Scientist: The target is a DUF3846 domain-containing protein: MDFTIPITLNGITSERILQMKGILAEPGKAPVIASLPDSLWAIENRLGVPCEMIVLPRTPAVLFVGRYDGLIQPASRLNRKYRGRQLYGSILCYGWKGNNIQPMSKDVQTEMLDRLKGAEVEV

The starting nanobody, numbered sequentially along its chain, is: QVQLVESGGGSVQAGGSLRLSCAASGSISRITVIGWFRQAPGKEREGVAALSLRIGKTYYADSVKGRFTVSLDNAKNTVYLQMNSLKPEDTALYYCAARALTGPLYYPGNYKKYWGQGTQVTVSA

All structures and binding effects here are computed estimates that no experiment has tested.

What does G35A/Y59S/Y107I do to the nanobody?

Colleague: It is predicted to bind far more weakly. In the starting design, the binder's Tyr59 in CDR2 hydrogen-bonds to the backbone of the target's Gly48 and lies against Val49 and Ile72. In CDR3, Tyr107 meets the target's Val55, while Gly35 in CDR1 grazes the target's Leu71. The variant has no reliable pose. Losing two aromatic rings could be costly, but the three edits can't be separated.

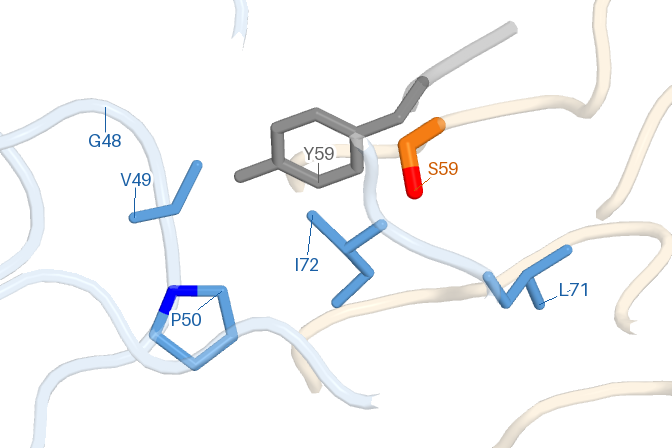
Y59S near the target's Gly48, Val49 and Ile72, with the old side chain gray, the new one orange and target residues blue. Here and below, any dashes link polar atoms that lie close in one sampled model; some don't hold up in repeat predictions, and the text doesn't count them.

Scientist: And Y59I on its own?

Colleague: The modelled interaction gets much weaker, and the nanobody finds no dependable placement. Isoleucine is hydrophobic, but it has neither tyrosine's flat ring nor the hydroxyl that reaches the target's Gly48 backbone. I infer that a greasy side chain alone is not enough here.

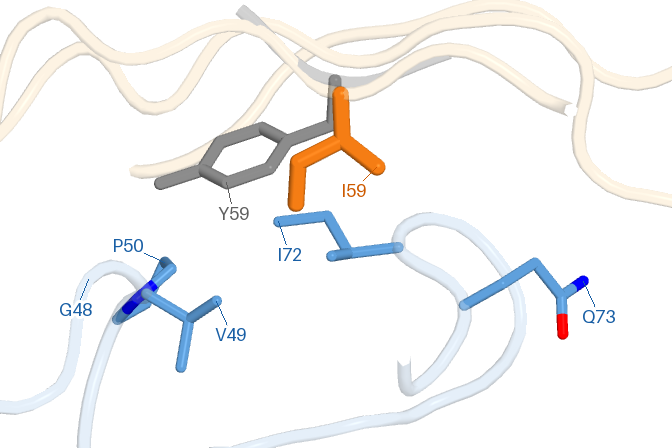
Y59I laid onto the earlier pose, near the target's Gly48, Val49 and Ile72.

Scientist: How about G26E/I34M/S52K, across CDR1 and CDR2?

Colleague: That is predicted to destabilize the complex severely. The binder's Gly26 and Ile34 have no consistent contact with the target, whereas Ser52 rests on the target's Pro50. A long, charged lysine may not fit where that small serine sits, but with no trustworthy pose and two accompanying edits, this is only a guess.

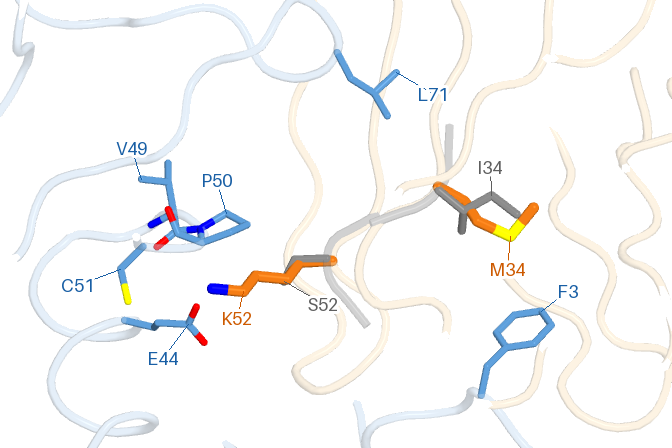
S52K and I34M laid onto the earlier pose, with the target's Phe3, Pro50 and Leu71.

Scientist: What happens with L105N/Y107R/K113R, all in CDR3?

Colleague: The modelled interaction gets stronger, making this the best design so far. The binder's Lys113 only brushes the target's Asp69, but Arg113 forms a salt bridge with it and a hydrogen bond to its backbone, as arginine's broad charged tip allows. Position 107 trades packing on the target's Val55 for a hydrogen bond to Asn99. Position 105 skims that same asparagine before and after. The pose also shifts, so no single edit can take the credit.

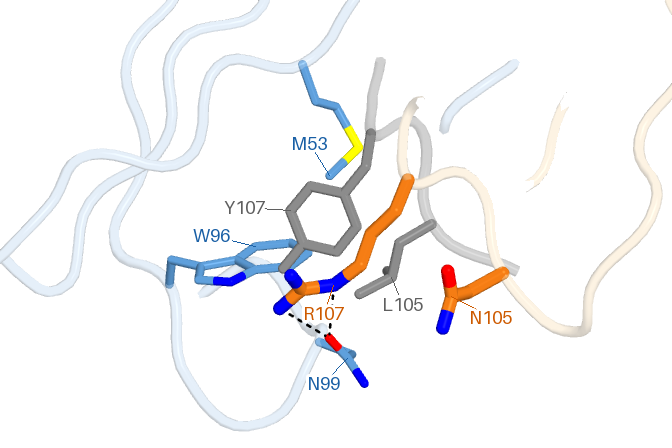
Y107R and L105N near the target's Met53, Trp96 and Asn99, with the old binder laid onto the new pose.

Scientist: Building on that, what does G35Y/I55R/R113N give?

Colleague: Predicted binding is far weaker, with no credible pose. The binder's Ile55 in CDR2 nestles against the target's Glu44, Asn45 and Val49, and arginine puts a long, charged chain in its place. Tyr35 adds bulk near the target's Leu71, and Asn113 lacks the charge to pair with the target's Asp69. Any of these could contribute.

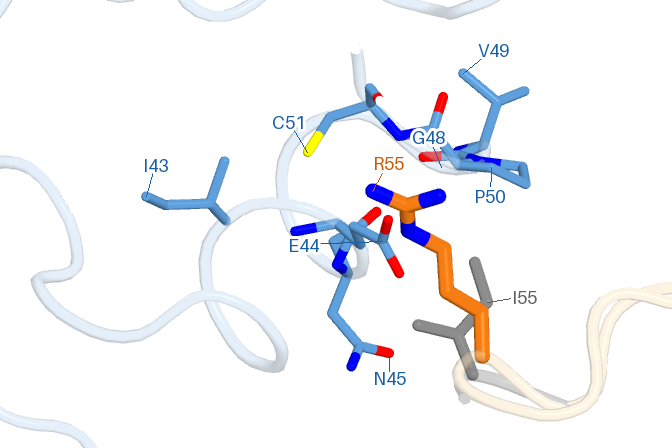
I55R laid onto the earlier pose, beside the target's Glu44, Asn45 and Val49.

Scientist: What about R99V in CDR3?

Colleague: The modelled interaction is about as strong as before, and the edit isn't kept. The binder's Arg99 forms a salt bridge with the target's Asp69 but also lies against the like-charged Arg67. Valine makes only glancing contact with those two and Leu71, so attraction and repulsion may disappear together. The pose shifts too, bringing the binder's Ala24, Ile28 and Ile34 onto the target's Phe3 while some CDR2 contacts are lost.

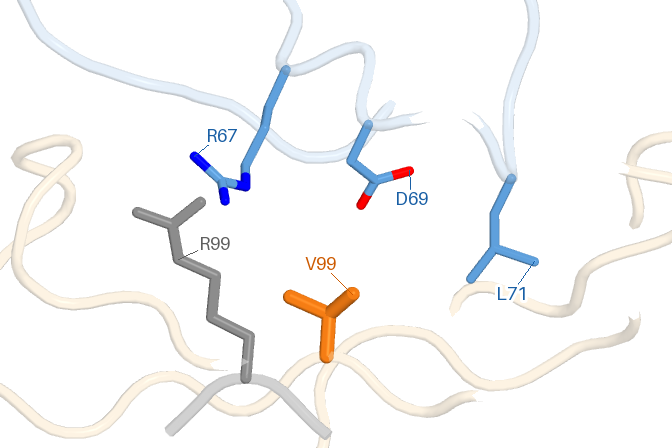
R99V with the target's Arg67, Asp69 and Leu71.

Scientist: And I55V, back in CDR2?

Colleague: It is predicted to destabilize the complex greatly. Valine is just one carbon smaller than isoleucine, yet the packing against the target's Glu44, Asn45 and Val49 gives way to no clear pose at all. This suggests that the site depends on isoleucine's exact reach and shape.

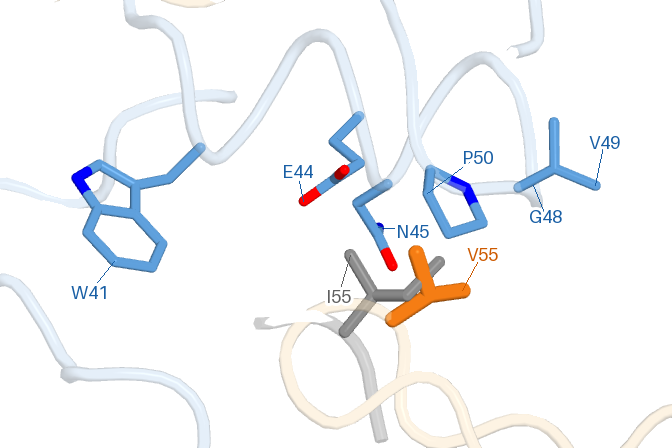
I55V with the target's Glu44, Asn45 and Val49.

Scientist: How does Y106W fare in CDR3?

Colleague: This variant is predicted to bind more weakly. The binder's Tyr106 sits against the target's Phe3 and Leu40, while tryptophan meets Leu40 and Met53. The pose moves, and the binder's Arg54 loses its packing on the target's Trp41 and Glu44. The larger ring may be accommodated only at the expense of contacts elsewhere.

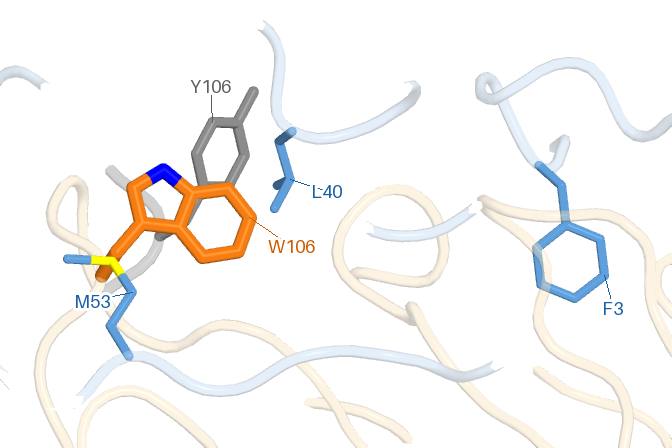
Y106W with the target's Phe3, Leu40 and Met53.

Scientist: What does Y59T do?

Colleague: The modelled interaction becomes far weaker, and no convincing pose emerges. In the best design so far, Tyr59 covers the target's Val49, Pro50 and Ile72 while bonding to the Gly48 backbone. Threonine has a hydroxyl, but on a much shorter side chain. Taken with Y59I, this suggests the position needs both the ring and the hydroxyl at its far end.

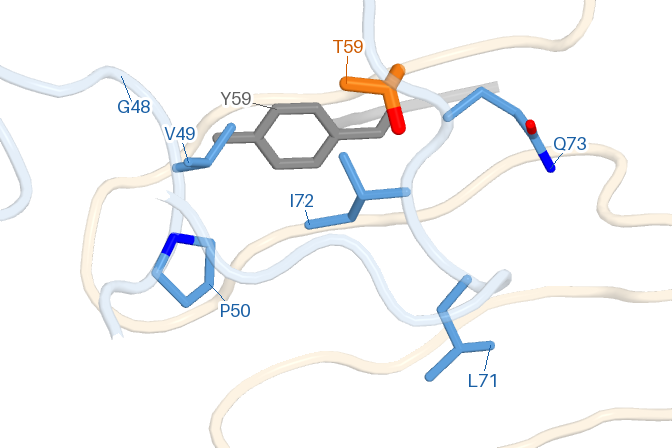
Y59T with the target's Gly48, Val49, Pro50 and Ile72.

Scientist: And I55H/G56N/R99W?

Colleague: Together they are predicted to destabilize the complex sharply, leaving its arrangement uncertain. Histidine replaces the binder's Ile55 with a polar ring, the neighbouring Gly56 has no regular target contact to lose, and tryptophan removes Arg99's salt bridge to the target's Asp69. Position 55 is a suspect given I55V, though this variant doesn't isolate it.

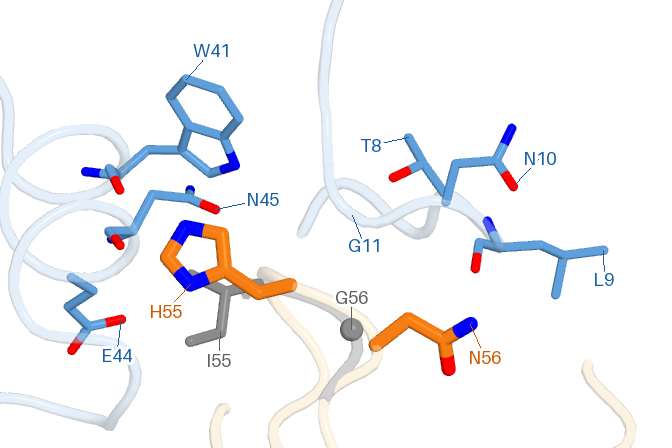
I55H and G56N laid onto the earlier pose, near the target's Trp41, Glu44 and Asn45.

Scientist: What comes of T102L in CDR3?

Colleague: It is predicted to bind more tightly and becomes the best design so far. Neither threonine nor leucine holds a contact with the target, so the effect seems indirect, perhaps through the loop's shape. In the shifted pose, the binder's Tyr106 gains a hydrogen bond to the target's Leu40 backbone, Asn105 meets the target's Met53, and Ile55 meets the target's Pro50. Some CDR2 packing on the target's helix is lost.

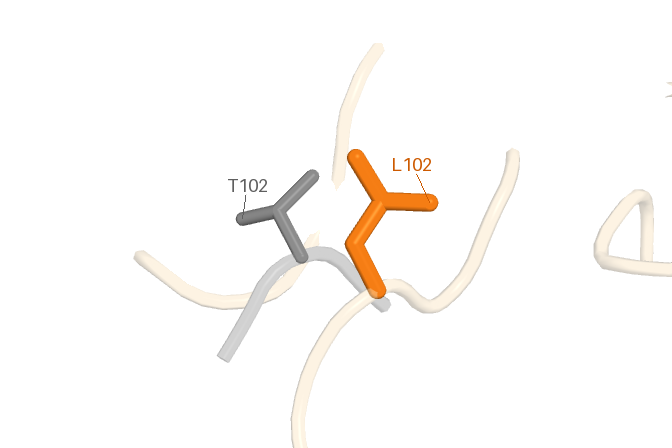
T102L, with no target residue close enough to be drawn.

Scientist: With Leu102 in place, what about Y106Q?

Colleague: The modelled interaction weakens. The binder's Tyr106 now lies among the target's Leu40, Glu44, Cys51, Glu52, Met53 and Phe64. Its hydroxyl bonds to the Leu40 backbone, and its own backbone pairs with that of Met53. Glutamine keeps no lasting contact, and the pose shifts. Since tryptophan also does worse, the site seems to suit tyrosine's particular size and polar tip.

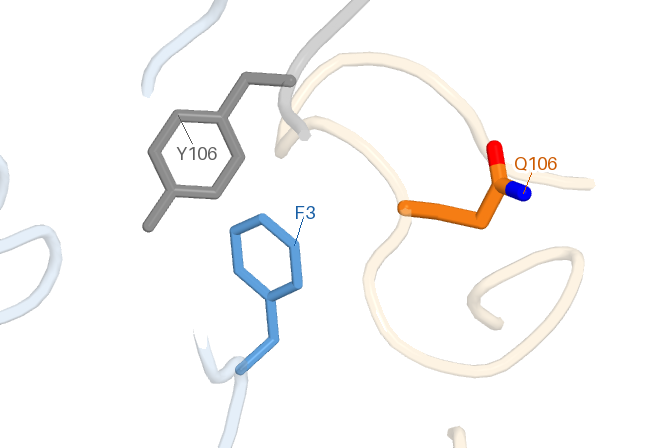
Y106Q with the target's Phe3, the old binder laid onto the new pose.

Scientist: How does L53I/N105D/Y111T compare?

Colleague: Weaker binding is predicted. In CDR2, the binder's Leu53 touches the target's Phe3, and isoleucine loses that contact. In CDR3, Tyr111 bonds to the target's Cys51 backbone and lies against Arg67, whereas the short threonine only just reaches Arg67. Asp105 still rests on the target's Met53, but neighbouring Tyr106 loses its Leu40 hydrogen bond and some packing. The cost can't be assigned to one edit.

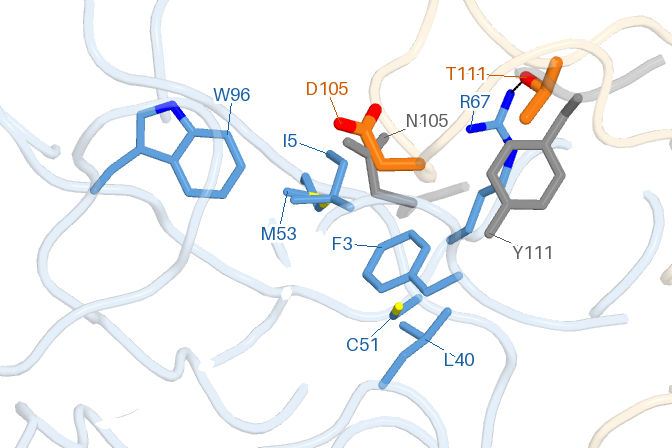
N105D and Y111T with the target's Cys51, Met53 and Arg67.

Scientist: And V33G/I55R/Y106A?

Colleague: The complex is predicted to be heavily destabilized, with no well-defined pose. Glycine removes the CDR1 side chain that sits on the target's Pro50 and Leu71, arginine replaces the closely fitting Ile55, and alanine strips away the Tyr106 ring. All three binder loops lose packing residues at once, so their shares are unknown.

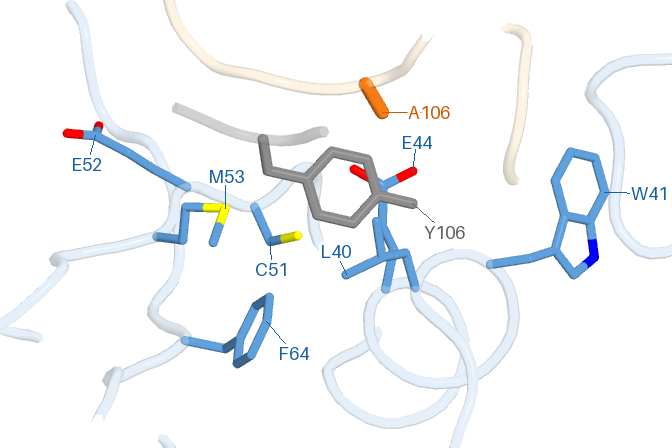
Y106A laid onto the earlier pose, among the target's Leu40, Cys51, Met53 and Phe64.

Scientist: What does R99G do?

Colleague: Predicted binding is essentially unchanged, so Arg99 stays. Glycine gives up both the salt bridge to the target's Asp69 and the close approach to Arg67, and the binder's Arg113 loses its hydrogen bond to the Asp69 backbone. As with valine, the implication is that Arg99 contributes little overall.

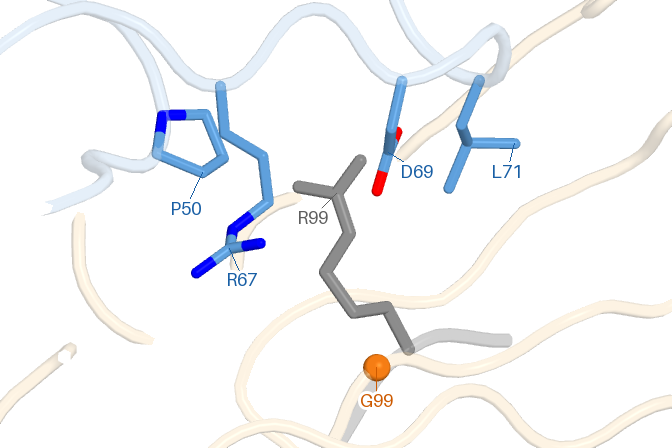
R99G with the target's Arg67, Asp69 and Leu71.

Scientist: What about N105M?

Colleague: It is predicted to destabilize the complex. The binder's Asn105 touches the target's Met53, and methionine extends to Trp96 and Asn99 as well. The contacts don't explain the result, but they do show that touching more of the target need not improve a design.

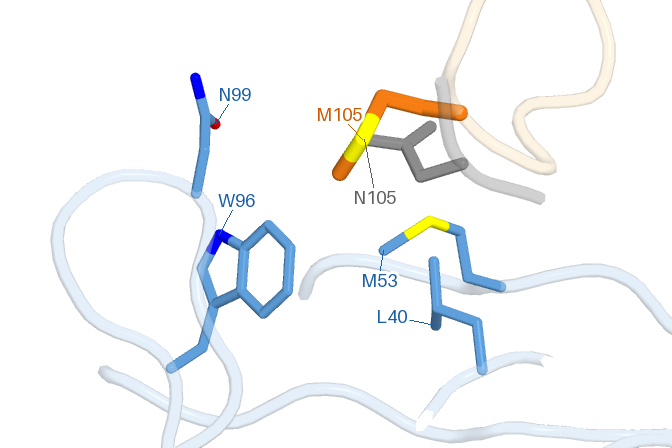
N105M with the target's Met53, Trp96 and Asn99.

Scientist: And G109E, further along CDR3?

Colleague: The modelled interaction strengthens, and this is now the best design so far. Neither glycine nor glutamate keeps in contact with the target. The gain at the interface is over in CDR2, where the backbone of Arg54 hydrogen-bonds to the target's Trp41. Replacing a flexible glycine might steady CDR3, but the contacts don't establish that.

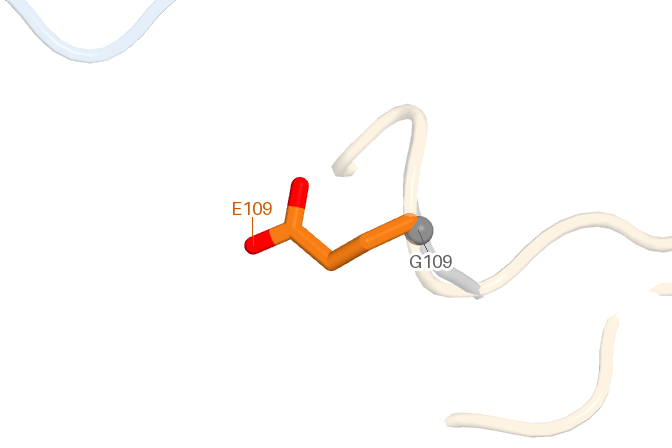
G109E, with no target residue near enough to be drawn.

Scientist: What happens with R99D/R107Y/R113I?

Colleague: That variant is predicted to bind much more weakly. The binder's Asp99 pairs with the target's Arg67 but sits close to the like-charged Asp69. Ile113 touches Asp69 without a salt bridge, and Tyr107 keeps the contact with the target's Val55 while losing Met53. A backbone hydrogen bond between framework Gly47 and the target's Gly70 also goes. Leaving Asp69 with neither arginine partner and an acidic neighbour is a plausible cause, though the edits aren't separated.

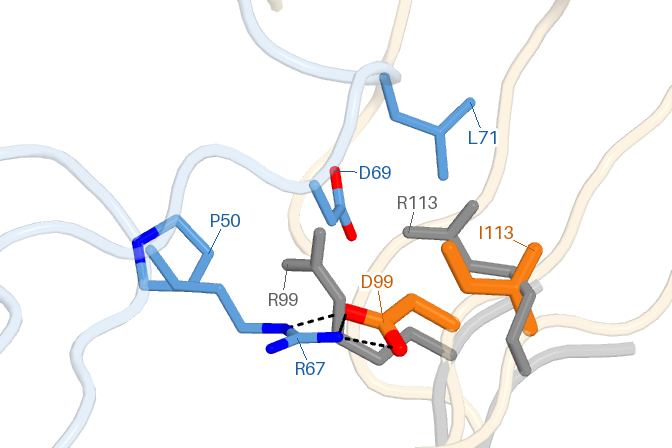
R99D and R113I with the target's Arg67, Asp69 and Leu71.

Scientist: Which design is best overall?

Colleague: The one carrying T102L/L105N/Y107R/G109E/K113R, all in CDR3. It is predicted to bind far more tightly than the starting nanobody, and its interface is modelled with confidence. Its sequence is: QVQLVESGGGSVQAGGSLRLSCAASGSISRITVIGWFRQAPGKEREGVAALSLRIGKTYYADSVKGRFTVSLDNAKNTVYLQMNSLKPEDTALYYCAARALLGPNYRPENYKRYWGQGTQVTVSA

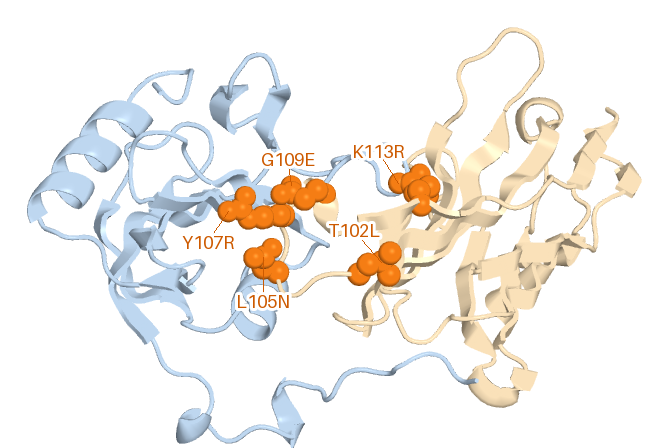
The whole final complex, with the target pale blue, the binder pale orange and side chains that differ from the start as orange spheres.

Scientist: So what does this target want from a binder?

Colleague: The predictions favor three closely fitted binder side chains. Tyrosine at 59 covers the target's Val49, Pro50 and Ile72 and bonds to the Gly48 backbone. Isoleucine at 55 fits against the target's Glu44, Val49 and Pro50. Tyrosine at 106 sits among the target's Leu40, Met53 and Phe64 and bonds to its backbone.

Around these, the favored design puts the hydrophobic Val33, Phe37 and Ala50 on the target's Leu71, and Ile28, Leu53 and Leu72 on the target's Phe3. Its Tyr111 bonds to the target's Cys51 backbone, Arg54 pairs with the target's Glu44, Arg107 rests on the target's Met53 and Val55, and Arg113 pairs with the target's Asp69. None of those side chains is tested alone. Binder position 99 tolerates valine or glycine, and Leu102 and Glu109 help without steady target contact.

The predictions argue against shortening Ile55, replacing the tyrosine at 59 or 106, or putting methionine at 105. More tentatively, they also disfavor leaving the target's Asp69 without a positively charged partner.